# Side-chain swaps in a minibinder against a DUF3806 domain-containing protein

The target is a DUF3806 domain-containing protein from Neorhodopirellula pilleata.

Target sequence: MFAFLLSLVGCAPSNKAGGSIEDSIRQLTSEDESYLNTKRAVFTRDSPDDVRARFKNALLGKGNMSLADDLEAIGVVFGDLIANDSPMTWVTVEFEGERMFAMTYPKTSVVLFPIAMIDKRARKGEVIDLPTLVSDTIATVERSIQNPEYQR

Starting binder sequence: MISDETLERVLRVILKKKLPPIERYKFFQRLQINKEVRKEVLAVAREVVEYFKKKLNGEDAEDPELEALFNQYSDEEKEEIKKILEEDEQ

Folding the sequences together gives this model.
């Protein structure tokens, strides 16, 4: 599923059975926005006293260490950081018969899958510096869209 | 004063036996995402790591709960922590 993440940043492959992936771009529905908001809320800050006490107790064996419950939520935050620092926006696309969250650069054929990008790296056990990955991703996309082949 | 970068490096060693790899990944990503959570986590880490540093230097330190935590780690793990702390002083 994630084998083409790097190729998608710079390429819009042709899928003959219904056109290319960028032809399936749809704006988010209200249900899509609600779903993303549930993922954003995973990182809603607890009270400072709760975090400090919970973490100390967990280290001492008196509680649960889990402070992050959802790998997908990290991917949503990654996409939000991209959207904050670039013209890219959240959309959905059809890929392999499924409607998936993605990001696009307006007026281009670029499609990114931030959730999959994070999932792939996390499952390989990589330490990810989110600010660096955001800036590298944006730089790669902006370099690629200088090529007329990616403009729409 | 132990830098935030060094506190995080020591915390990564401490958490190796507390969390599986994917859970450690998610934990540290939350710190990058939420700076208020990071601030509180690092405050606890400073308290713990300063206690560990005293113990590793042979100093008197009396906190029964932190002592119990310190004693969960092997000599090899304690040596790794000591090396990280020594690098911070350079």
């Amino acid at each position: 599923m994630f084998a083409f993440l790097l190729s998608l940043v710079g390429c819009a492959p042709s899928n003959k059975a219904g056109g290319s992936i960028e032809d399936s771009i749809r704006q988010l529905t209200s249900e899509d926005e609600s779903y993303l908001n549930t993922k954003r809320a995973v990182f809603t800050r607890d009270s400072p006293d709760d975090v400090r006490a919970r973490f100390k107790n967990a280290l001492l064996g008196k509680g649960n260490m889990s402070l992050a419950d959802d790998l997908e939520a990290i991917g949503v935050v990654f996409g939000d950081l991209i959207a904050n620092d670039s013209p890219m926006t959240w959309v959905t696309v059809e890929f392999e018969g499924e409607r998936m969250f993605a990001m696009t650069y307006p007026k281009t054929s670029v499609v990114l899958f931030p959730i999959a990008m994070i999932d792939k790296r996390a499952r390989k056990g990589e330490v990810i510096d989110l600010p660096t990955l955001v800036s590298d991703t944006i730089a790669t996309v902006e370099r690629s869209i200088q090529n007329p082949e990616y403009q729409r | 004063m132990i830098s935030d970068e060094t506190l995080e490096r020591v915390l990564r060693v401490i958490l190796k036996k507390k969390l599986p790899p994917i859970e450690r990944y998610k934990f540290f990503q939350r710190l990058q995402i939420n700076k208020e959570v990071r601030k509180e986590v690092l405050a606890v880490a400073r308290e713990v790591v300063e206690y560990f540093k005293k113990k590793l230097n042979g100093e008197d330190a009396e906190d029964p709960e932190l002592e119990a935590l310190f004693n969960q780690y092997s000599d090899e793990e304690k040596e790794e922590i000591k090396k990280i702390l020594e690098e911070d002083e350079q």

All structures here are computer models, and every effect on binding is predicted from them rather than measured.

1. The first candidate swaps Y to F at position 25, Q to A at 32, I to D at 33 and E to P at 40 of the starting binder. It ranks far worse, and no reliable bound arrangement emerges. In the starting design, binder I33 lies against the target's hydrophobic F43, I74, V77 and L130, where an aspartate would probably be costly to bury. Alanine cannot make side-chain hydrogen bonds at 32, and proline may distort the binder's third helix. The swaps arrive together, so none can be singled out.

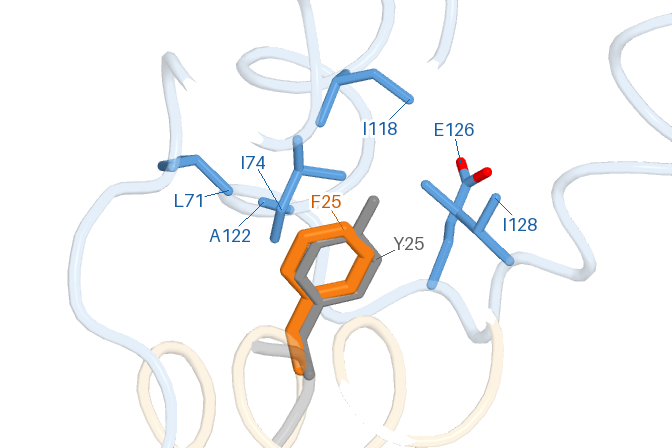
Y to F at binder position 25 near target L71, A122 and I128, with the old side chain in gray, the new one in orange and the target's residues in blue. These views use one predicted model apiece and draw its polar contacts as dashes; the text follows the consensus of the predictions, so the two can differ.

2. Four swaps are made together: L to A at position 15, R to Y at 30, I to A at 33 and A to E at 43. The modelled interface deteriorates sharply, leaving the binder's placement uncertain. The new alanines shorten side chains that rested on target M65 and on the patch around target F43. Tyrosine replaces an arginine that hydrogen-bonded to the backbone of target L67. Lost packing is a plausible cause, though the individual effects cannot be separated.

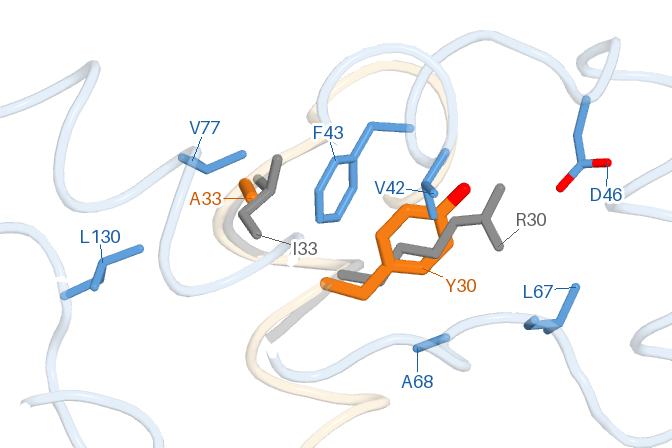
R to Y at position 30 and I to A at position 33, with target F43, L67, A68, V77 and L130.

3. Swapping Q to K at position 32 is predicted to be deleterious. This glutamine, on the binder's second helix, hydrogen-bonds to target D129 and the backbone of target L130. Lysine only grazes target I128 and D129, and binder I33 loses its contact with target I74. Although a nearby aspartate might seem to invite a positive charge, no salt bridge forms. The site appears better served by an amide, which can both donate and accept hydrogen bonds.

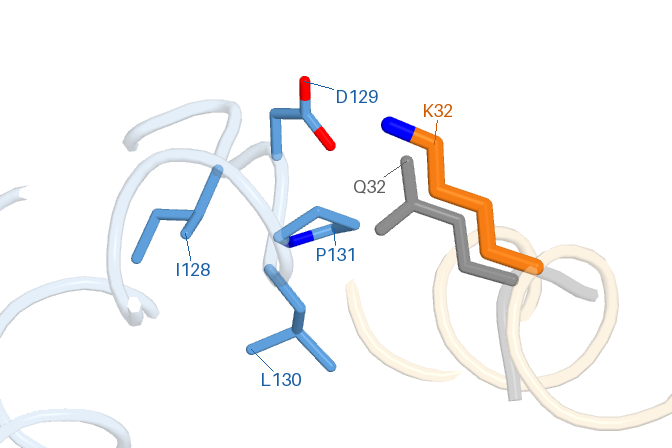
Q to K at position 32, with target I128, D129, L130 and P131.

4. With V to I at position 44, on the third helix, predicted affinity decreases. Isoleucine meets the same target residues as valine: R52, F55 and K56. The losses occur elsewhere, as binder K18 leaves target M65, and binder R30 gives up both its packing on target A68 and its hydrogen bond to the L67 backbone. The extra methyl group may nudge the binder out of position without finding a new partner.

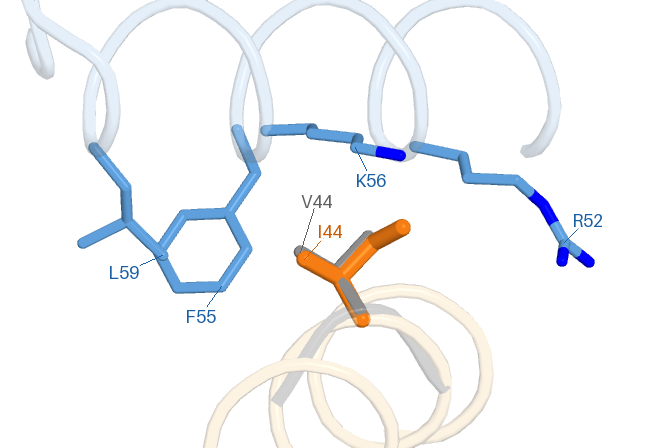
V to I at position 44, with target R52, F55, K56 and L59.

5. The swap of E to D at position 65, on the fourth helix, is predicted to be neutral. Aspartate preserves both the contact with target L60 and the salt bridge to target K62, so the shorter acid evidently still reaches. The starting sequence remains the working design.

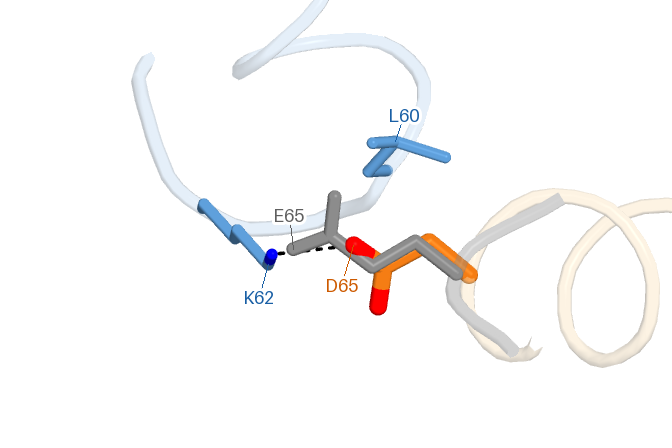
E to D at position 65, with target L60 and K62.

6. Swapping E to K at position 40 is favored by the calculation. The glutamate, on the third helix, formed a salt bridge with target R52. Lysine pairs instead with target D49, keeping contact with target P48 and R52 but leaving V51. Binder R30 gains a salt bridge to target D69 and binder V37 reaches target P48, while K18 and R30 lose packing on target M65 and A68, respectively. Either charge finds a partner here, but pairing with D49 may seat the binder more comfortably. K40 is carried into the working design.

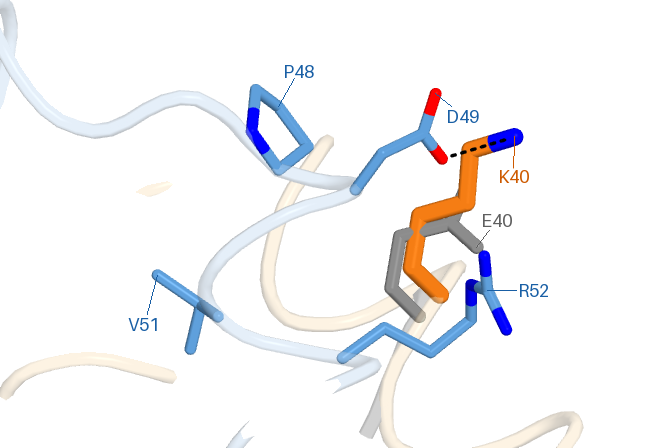
E to K at position 40, with target P48, D49, V51 and R52.

7. The next candidate swaps I to L at position 33 and ranks far worse. The isoleucine sat against target F43, I74, V77 and L130, whereas the leucine variant has no dependable docked structure. The two residues match in size and hydrophobicity but branch at different carbons. Shape may therefore matter among these particular neighbors, though there are no new contacts to confirm it.

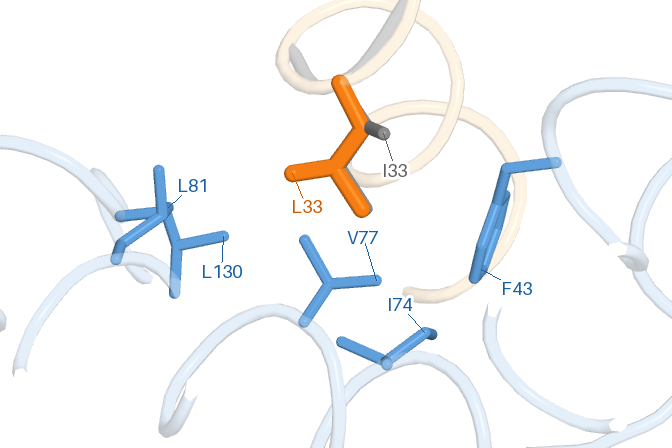
I to L at position 33, with target F43, I74, V77 and L130.

8. When K is swapped to Q at position 26, predicted affinity decreases steeply. The lysine, on the second helix, lay along target D69, L71 and I74 and hydrogen-bonded to the D69 backbone. Glutamine retains only the L71 contact. Binder Q29 gains packing on target I128, and binder L69 on target L59, apparently without compensating. In this setting, the shorter side chain seems unable to hold the target's loop.

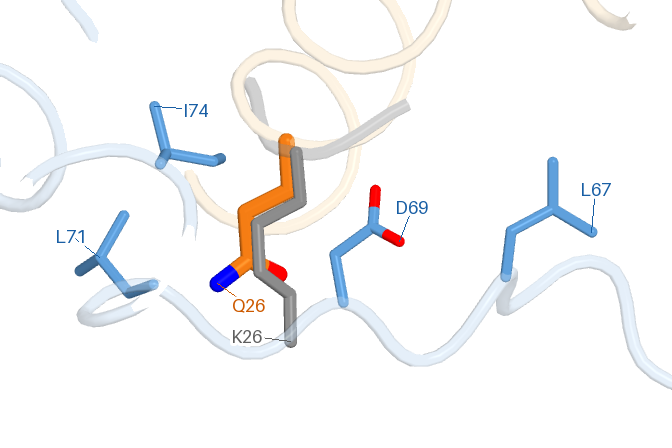
K to Q at position 26, with target L67, D69, L71 and I74.

9. The calculation disfavors I to L at position 22. Isoleucine, early in the second helix, only brushes target L71, A122 and R123 in the working design, and leucine settles more firmly on A122. However, binder K26 loses its hydrogen bond to the backbone of target D69, and binder E23 comes close to that same aspartate. The lost bond and the like-charge repulsion may outweigh the local gain.

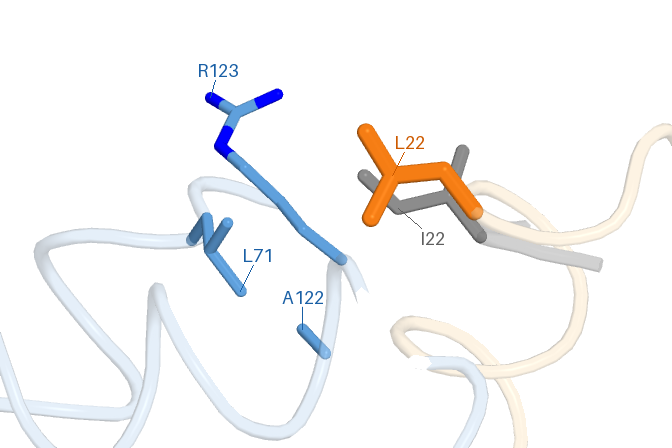
I to L at position 22, with target L71, A122 and R123.

10. This candidate combines I to L at position 22, Y to F at 25, K to Q at 26 and Q to M at 29. The modelled interface improves. Binder L22 packs on target A122 and R123, and F25 keeps the tyrosine's contacts with target L71, I118, A122 and I128, though not I74. Binder Q26 now hydrogen-bonds to target D69 and the D70 backbone while lying against L71 and I74. Binder M29 trades a hydrogen bond to the target I128 backbone for nonpolar contact with I128 and L130, retaining I74. Elsewhere, binder R30 bonds to the backbone of target A68, and binder I33 loses target L130.

L22 and Q26 were each unfavorable alone, so their effects depend on their surroundings. A more hydrophobic helix face may sit differently and bring the glutamine within reach of the loop, but no single swap can take the credit. All four enter the working design.

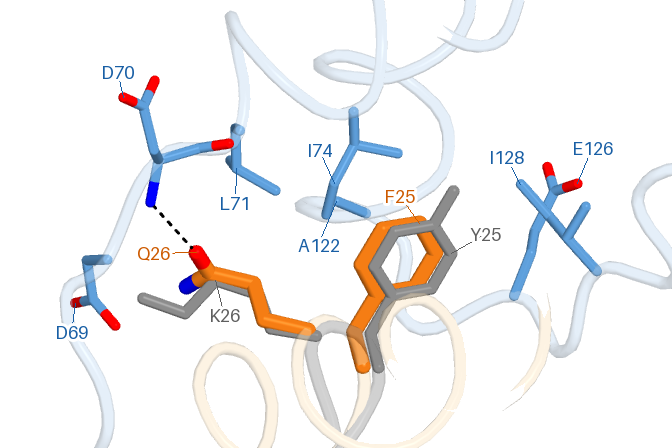
Y to F at position 25 and K to Q at position 26, with target D69, D70, L71, I74, A122 and I128.

11. Swapping E to T at position 65 leaves predicted affinity essentially unchanged. Threonine still touches target L60 but cannot form the salt bridge to target K62, and the bridge from binder E47 to target K56 also disappears. Together with the aspartate result, this suggests that these charge pairs contribute little. The working design keeps E65.

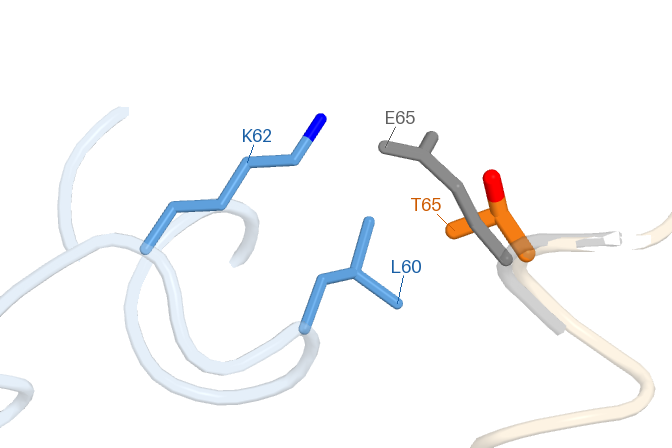
E to T at position 65, with target L60 and K62.

12. A candidate with L to N at position 19, E to S at 23, R to N at 30 and E to V at 65 ranks worse. Binder N19 still touches target M65 and binder V65 still touches target L60, while S23 has no steady partner. Binder N30 stays against target F43 and L67 but lacks the arginine's salt bridge to target D46 and hydrogen bond to the A68 backbone. Binder L22 and Q26 also lose contacts. Since position 65 has tolerated losing its charge, a looser hold by the second helix is a likelier explanation, although no swap is isolated.

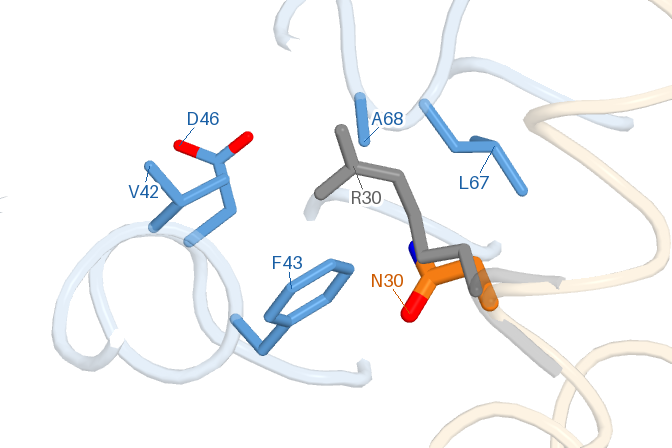
R to N at position 30, with target F43, D46, L67 and A68.

13. The swaps F to Y at position 25, Q to E at 26, I to Q at 33 and V to I at 44 are together predicted to be strongly deleterious. No credible complex is obtained. Glutamate would put a negative charge where binder Q26 bonded to target D69, and glutamine would bring a polar group to target F43, I74 and V77. Isoleucine at 44 was already unfavorable in an earlier background. Any of these could contribute.

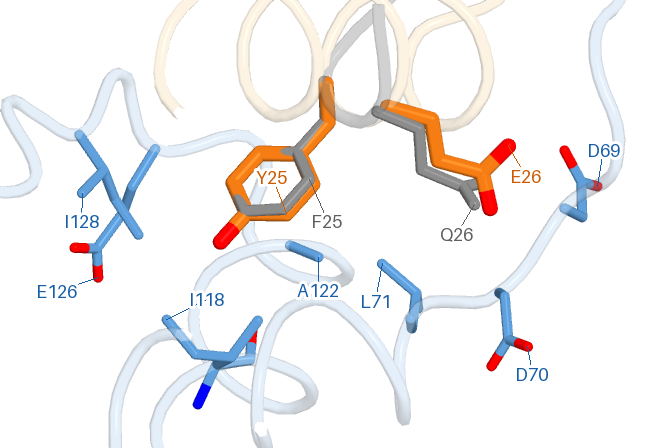
F to Y at position 25 and Q to E at position 26, laid onto the working design's pose, with target D69, D70, L71, A122 and I128.

14. With L to W at position 22, the modelled interface deteriorates severely. Leucine rested on target A122 and R123, but tryptophan lies against target D69 and L71 instead, and binder F25 picks up target R121. The large ring probably cannot fit where leucine did, so it abandons that helix and may crowd the loop held by binder Q26.

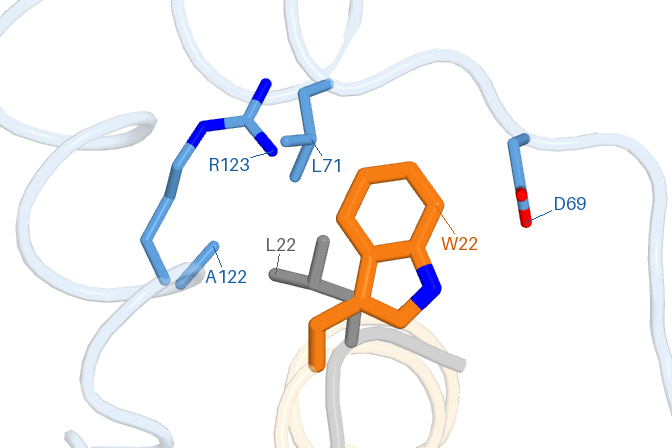
L to W at position 22, with target D69, L71, A122 and R123.

15. The swap of I to L at position 33 is made again, on the present working design, and predicted affinity increases. Isoleucine touched target F43, I74 and V77, whereas leucine lies between F43 and L130. Binder N34 loses its hydrogen bond to the backbone of target F43. The contacts alone do not explain the gain, but the same swap ranked far worse in candidate 7, before positions 22, 25, 26 and 29 changed. Binder M29, one turn away, now covers target I74 and L130 and may complement leucine's shape. L33 is carried forward.

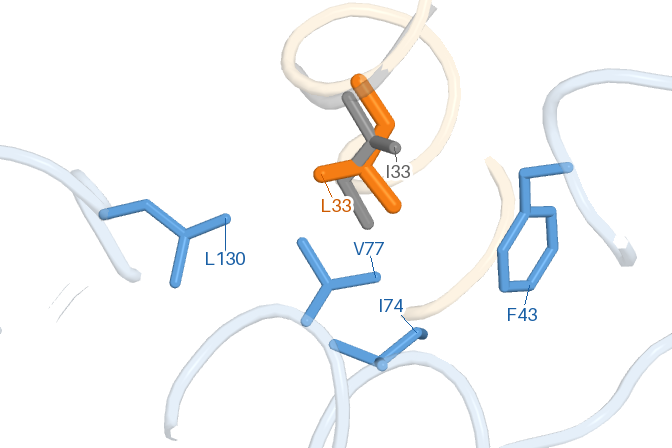
I to L at position 33, with target F43, I74, V77 and L130.

16. Swapping Q to W at position 32 is strongly disfavored by the calculation. Glutamine hydrogen-bonded to the backbone of target I128 and L130, and tryptophan exchanges those bonds for packing on target L81 and P131. Binder R12 also leaves target V127, Q26 loses its bond to the target L71 backbone, and R30 loses a salt bridge to target D69. As with lysine, removing the amide appears to cost an anchor, and here the disturbance spreads widely.

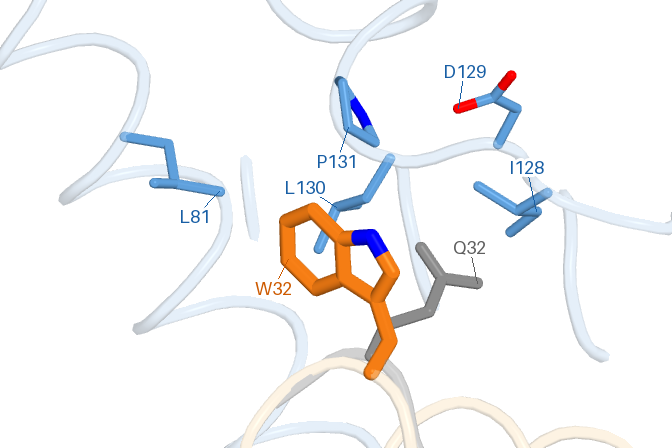
Q to W at position 32, with target L81, I128, D129, L130 and P131.

The best design overall is candidate 15, which ranks far better than the start and has a confidently modelled interface. It carries L22, F25, Q26, M29, L33 and K40.

Final binder sequence: MISDETLERVLRVILKKKLPPLERFQFFMRLQLNKEVRKKVLAVAREVVEYFKKKLNGEDAEDPELEALFNQYSDEEKEEIKKILEEDEQ

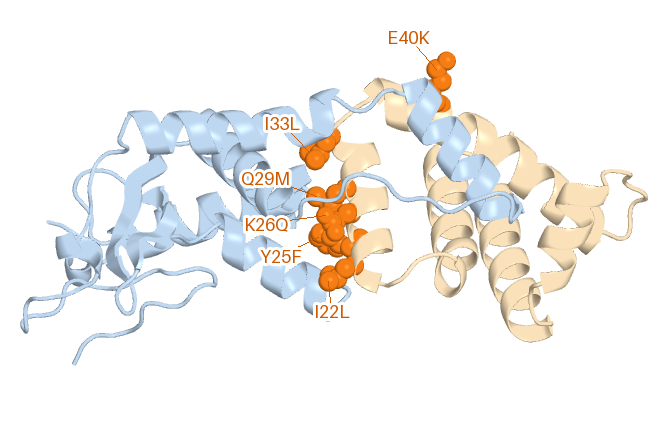
The whole final complex, with the target in pale blue, the binder in pale orange and the side chains that differ from the start as orange spheres.

Against this target, the predictions favor a second helix with a fitted hydrophobic face: binder L22 on target A122 and R123, F25 among L71, I118 and I128, M29 on I74 and L130, and L33 against F43. Polar anchors flank this face. Binder Q26 and R30 hold the target loop from A68 to D70, and Q32 bonds to the backbone of target I128 and L130. On the third helix, the calculations prefer lysine at 40, paired with target D49, and a compact valine at 44 beside target F55. Position 65 is permissive, accepting aspartate or threonine.

The predictions argue against tryptophan at 22, lysine or tryptophan at 32, and isoleucine at 44. Small or polar residues at 33 and replacements for R30 are also suspect, although they were tried only in combinations. Finally, L22, Q26 and L33 are favored only alongside the other changes to the second helix, so that face is best judged as a unit.